# A nanobody against the strands of a DUF4249 protein

How does a binder grip a surface that mixes hydrophobic side chains, backbone polar groups and charges? Covering the first can pay, but burying the others without a partner has a cost. That is the problem posed by our target, a DUF4249 family protein from Flavobacteriaceae. The structures and binding effects here are model predictions, and experiments might tell a different story.

The target: MLKKITAMKRVLLILLAPLLMATQCEDDFVDSGFETTYLIQNDTNDDLFLLENGQFTTIVARTLVPIASDLNPDTEPIRPSQTVALTHIKLYRSQGGDFILVYQQDPINDESWDFEEPESNRFEYTLTITDTVIDGG

The starting nanobody: QVQLQESGGGLVQAGGSLRLSCAASGNIFSLFVMGWYRQAPGKEREFVAAINIFGKTVYADSVKGRFTISRDNAKNTVYLQMNSLKPEDTAVYYCASHSGRYWGQGTQVTVSS

Numbering runs sequentially along each chain, without an antibody scheme. The binder's first loop, CDR1, lies along target residues Pro66 to Leu71. CDR2 reaches toward target Asp70, Pro73 and Val84, and CDR3 toward Glu35 and Arg122. Each trial makes one substitution in the best binder so far, which we call the parent.

## The CDR2 tip and CDR1

In the p.Phe54Gly variant, the binder's predicted hold on the target is stronger. Binder Phe54 rests against target Val84, whereas glycine makes no lasting contact. The pose shifts, and binder Ala50 leaves target Leu71. Lost contacts hardly explain a gain, though glycine may let the loop settle more comfortably. This variant becomes the parent.

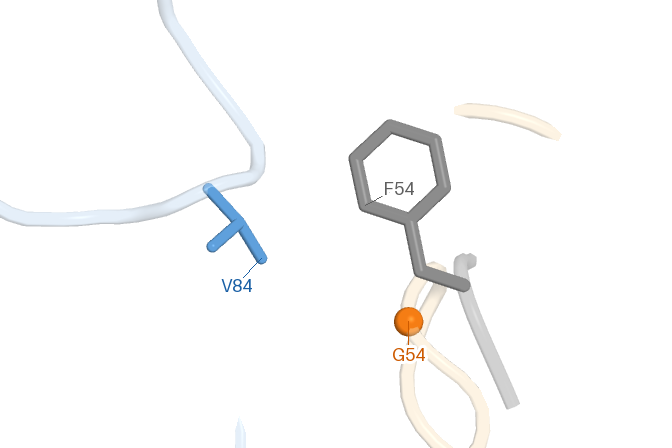
The p.Phe54Gly substitution beside target Val84, with the old side chain gray, the new one orange and target residues blue. Only one of the repeated predictions is pictured each time, with dashes for its possible hydrogen bonds; some don't hold up in repeat predictions, and the text doesn't count them.

In silico, the affinity of p.Phe32Pro falls far below the parent's. The phenylalanine lies across target Pro66, Ile67 and Ala68, and with proline the model finds no convincing placement for the binder. Removing that broad hydrophobic face while constraining the backbone probably unsettles CDR1. Phe32 stays.

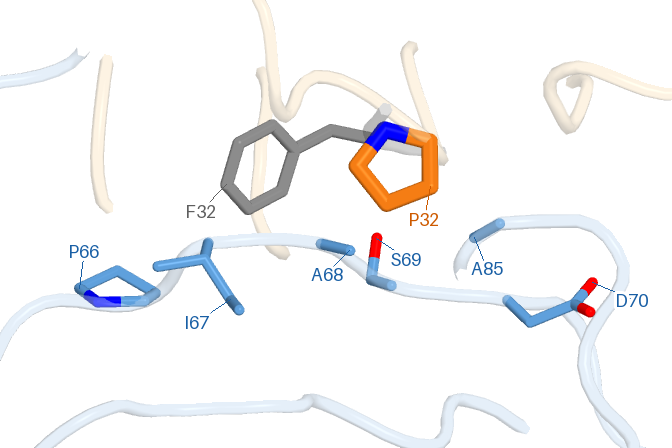
The p.Phe32Pro variant laid onto the parent's pose, with target Pro66 to Asp70 and Ala85.

## CDR3 and the flanks of CDR2

Per the model, binding after p.Ser99Gly moves neither up nor down. Serine hydrogen-bonds to target Glu35 and Arg122, and glycine reaches both through backbone bonds. In the shifted pose, binder Lys56 meets target Pro73 and binder Arg101 pairs with target Glu124, perhaps offsetting the missing hydroxyl. We keep the parent, as we do for any tie.

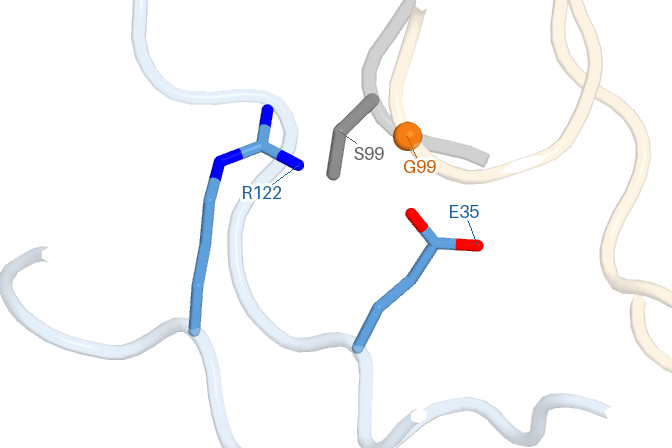
The p.Ser99Gly site with target Glu35 and Arg122, the parent laid onto the new pose.

With p.Arg101Phe, the predicted grip is essentially unchanged. In this parent the arginine only grazes target Pro66 and Glu124, and phenylalanine finds no regular partner, so little seems to be lost or gained.

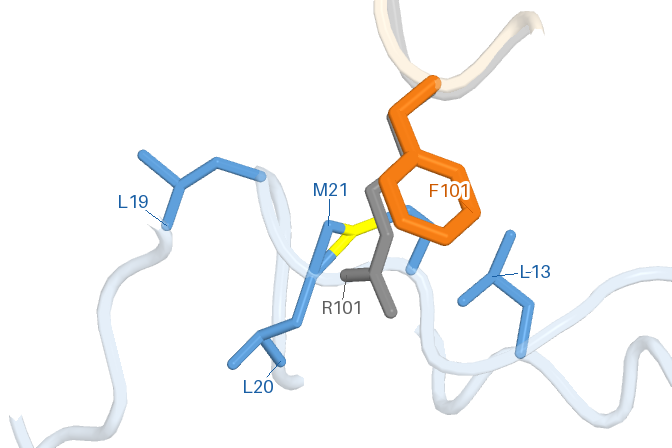
The p.Arg101Phe site with target Leu13, Leu19, Leu20 and Met21, the parent laid onto the new pose.

The computed affinity of p.Tyr59Asn is on par with the parent's. Neither side chain stays in touch with the target, which probably explains the indifference.

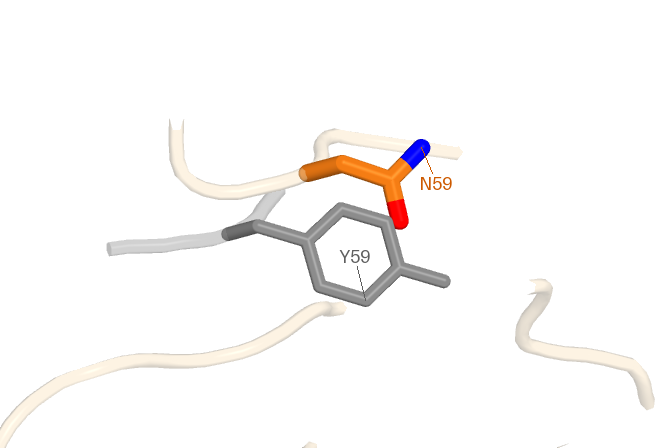
The p.Tyr59Asn site, with no target residue near enough to draw.

Modelled binding after p.Asn52Phe drops sharply. Asparagine hydrogen-bonds to target Asp70 and sits against Leu71, while the phenylalanine variant has no reliable pose. A bulky ring cannot replace that bond and may simply not fit. Asn52 stays.

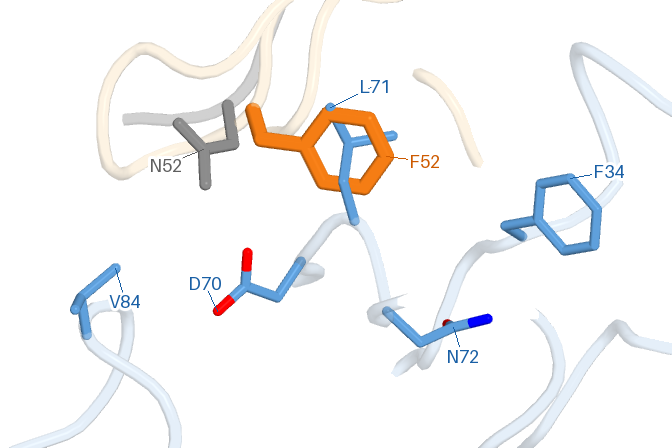
The p.Asn52Phe variant laid onto the parent's pose, with target Phe34, Asp70, Leu71, Asn72 and Val84.

In the p.Gly100Arg variant, the binder is predicted to hold more tightly. Where glycine has no sustained contact, arginine forms a salt bridge with target Glu119 and leans on target Arg122, despite their shared positive charge. Binder Arg101 also gains a salt bridge with target Glu124, and binder Ser99 trades a backbone bond to target Glu35 for a hydrogen bond to Thr37. The new charge pairs plausibly outweigh the repulsion. Our parent now carries Gly54 and Arg100.

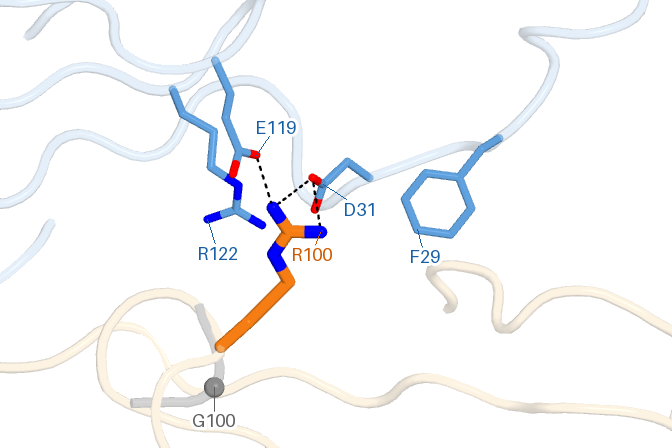
The p.Gly100Arg site with target Phe29, Asp31, Glu119 and Arg122.

## CDR1 and the base of CDR2

In silico, p.Val33Arg suffers a large loss of affinity. Valine nestles among target Glu35, Ser69, Asp70 and Leu71, with a backbone hydrogen bond to Ser69. Two acids might seem to invite arginine, yet no credible pose emerges. The space is probably too tight for it, and we keep valine.

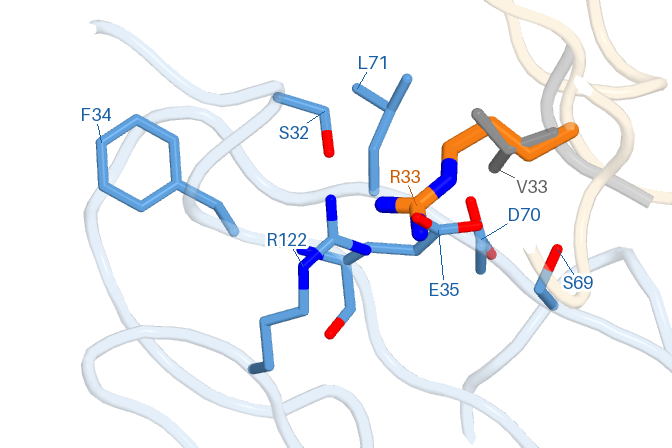
The p.Val33Arg variant laid onto the parent's pose, with target residues including Glu35, Ser69, Asp70 and Leu71.

Per the model, p.Leu31Tyr leaves binding about where it is. Like leucine, tyrosine contacts target Glu52 and Ala68 and preserves the backbone-to-backbone bond with Ser69. It adds a hydrogen bond to target Asn53, which may be worth little in competition with water. Leu31 remains.

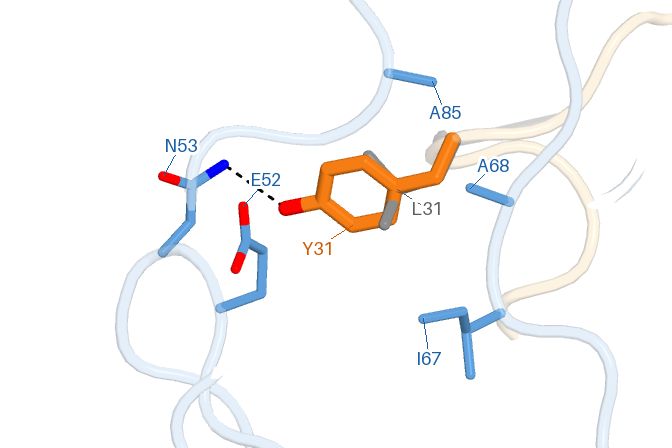
The p.Leu31Tyr site with target Glu52, Asn53, Ile67, Ala68 and Ala85, the parent laid onto the new pose.

With p.Val33Thr, the predicted hold is weaker. Threonine keeps the backbone bond to target Ser69, still touches Leu71 and adds a bond to that residue's backbone. But valine's packing against target Glu35, Ser69 and Asp70 disappears, as does binder Arg101's salt bridge. Since the two side chains are nearly the same shape, this spot seems to prefer a nonpolar one. The parent stands.

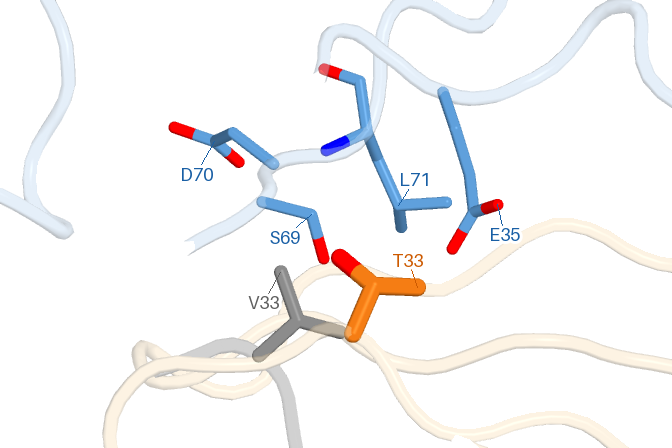
The p.Val33Thr site with target Glu35, Ser69, Asp70 and Leu71.

The computed affinity of p.Phe32Gln declines steeply. Glutamine touches target Ala68 and bonds to the Ser69 backbone, but gives up Pro66 and Ile67. The pose shifts, bringing binder Phe29 onto those two residues and binder His98 onto target Thr37. Meanwhile binder Leu31 loses its packing and its backbone bond to target Ser69. The ring apparently helps position its neighbor too, so we retain it.

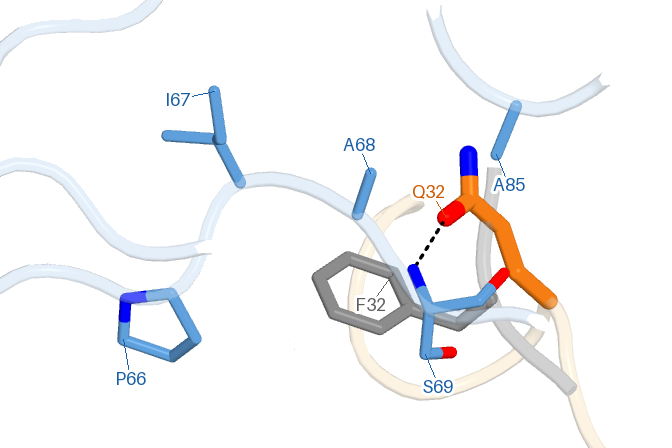
The p.Phe32Gln site with target Pro66, Ile67, Ala68, Ser69 and Ala85.

Modelled binding after p.Ile51Arg holds level. Either side chain just brushes target Leu71. New contacts appear in the framework, from binder Glu44 to target Asp28 and from binder Arg45 to the target Val30 backbone, but bring no evident benefit. Ile51 remains.

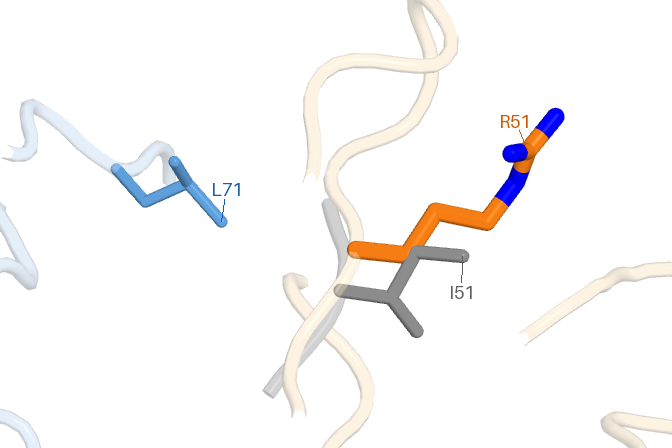
The p.Ile51Arg site beside target Leu71.

In the p.Val33Leu variant, the predicted grip is much weaker. Leucine touches the same four target residues as valine but loses the backbone bond to Ser69. Binder Leu31 also loses its bond to that serine, along with its packing. Binder Phe29 and Phe32 pick up target Thr57 and Ala85, respectively, without rescuing the result. One extra carbon and different branching may be enough to pry CDR1 from the strand. We stay with valine.

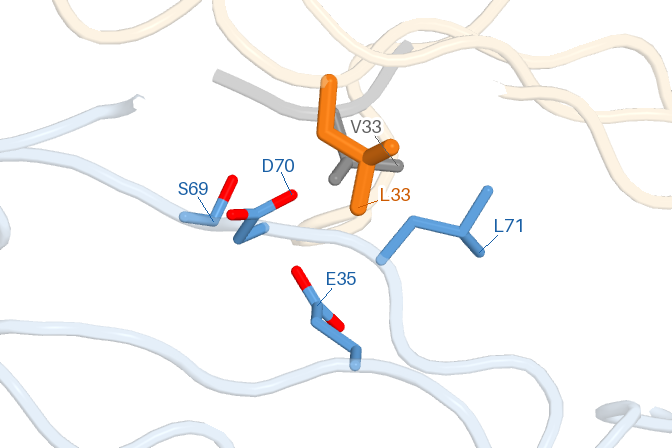
The p.Val33Leu site with target Glu35, Ser69, Asp70 and Leu71.

## CDR3 and CDR1 along the target's strands

In silico, p.Ser99Gln has lower affinity than the parent. Glutamine keeps serine's hydrogen bond to target Thr37 and adds packing against Glu35, Thr37 and Arg122, so the contacts alone do not explain the decline. Given the earlier tie with glycine, this position may favor small residues. Ser99 stays.

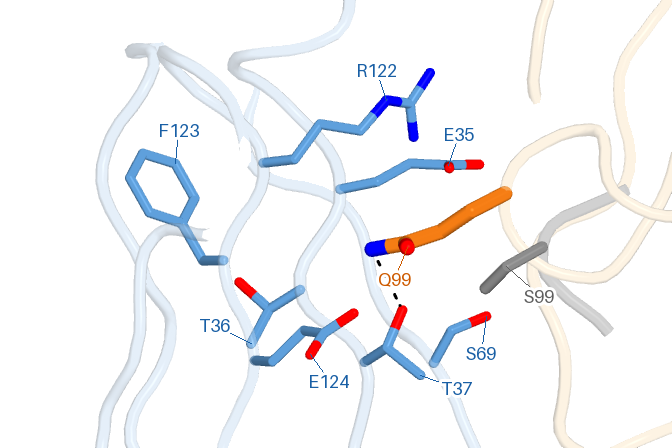
The p.Ser99Gln site with target residues including Glu35, Thr37 and Arg122.

Per the model, binding after p.Arg100Pro moves downward. Proline touches target Pro66 in place of arginine's contacts with Glu119 and Arg122. As the pose shifts, binder His98 meets target Glu35, binder Val33 leaves it, and binder Arg101 loses target Glu124. Both CDR3 salt bridges are gone, which supports the idea that they matter. We keep Arg100.

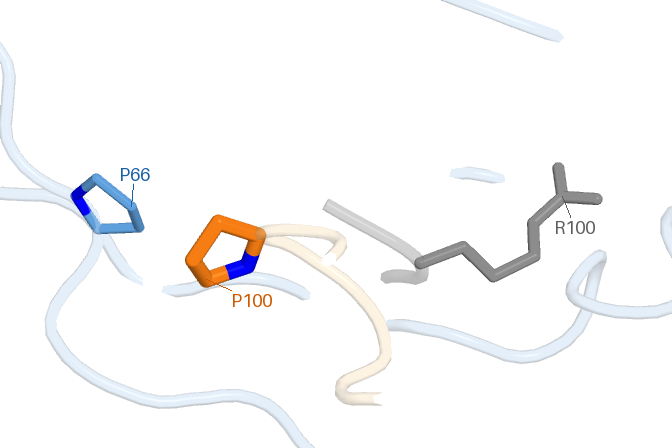
The p.Arg100Pro site with target Pro66, the parent laid onto the new pose.

With p.Phe32Thr, the predicted hold is far weaker. Threonine contacts target Ala68 and hydrogen-bonds to Ser69, but leaves Pro66 and Ile67. Binder Leu31 again loses target Ala68 and its backbone bond to Ser69. As with glutamine, a new polar contact seems a poor exchange for the ring, and the parent stands.

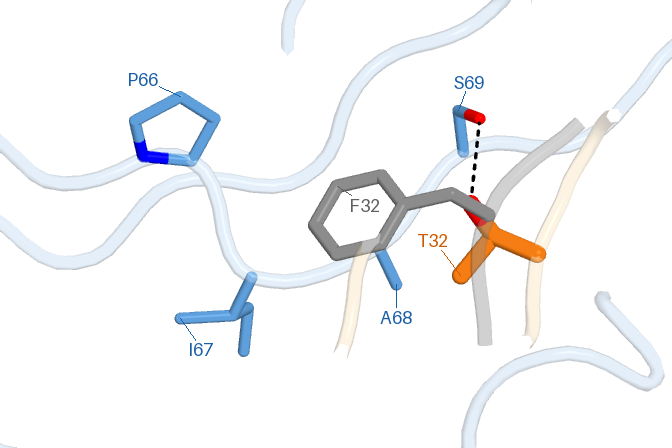
The p.Phe32Thr site with target Pro66, Ile67, Ala68 and Ser69.

## The interface as a whole

The best design combines p.Phe54Gly and p.Gly100Arg. Its predicted binding is far better than the starting nanobody's, although the modelled interface carries only moderate confidence.

Its sequence: QVQLQESGGGLVQAGGSLRLSCAASGNIFSLFVMGWYRQAPGKEREFVAAINIGGKTVYADSVKGRFTISRDNAKNTVYLQMNSLKPEDTAVYYCASHSRRYWGQGTQVTVSS

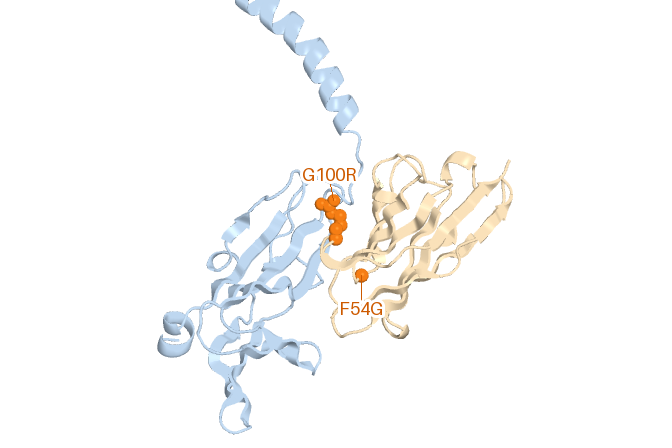
The final complex, with the target pale blue, the binder pale orange and the substituted positions shown as orange spheres.

So what does this target want? The predictions favor a closely fitted CDR1: a broad hydrophobic ring at binder position 32 over target Pro66 to Ala68, a compact nonpolar valine at 33, and backbone bonds from 31 and 33 to target Ser69. In CDR2 they favor a small hydrogen-bonding asparagine at 52, facing target Asp70, and glycine over phenylalanine at 54. In CDR3 they favor a small residue at 99 and arginine at 100, paired with target Glu119, with binder Arg101 reaching target Glu124.

Binder positions 31, 51 and 59 tolerate the substitutions tried, as does 101 in a parent lacking its salt bridge. The predictions argue against proline at 32 or 100, extra bulk at 33, 52 or 99, and trading the nonpolar packing of 32 or 33 for a hydrogen bond.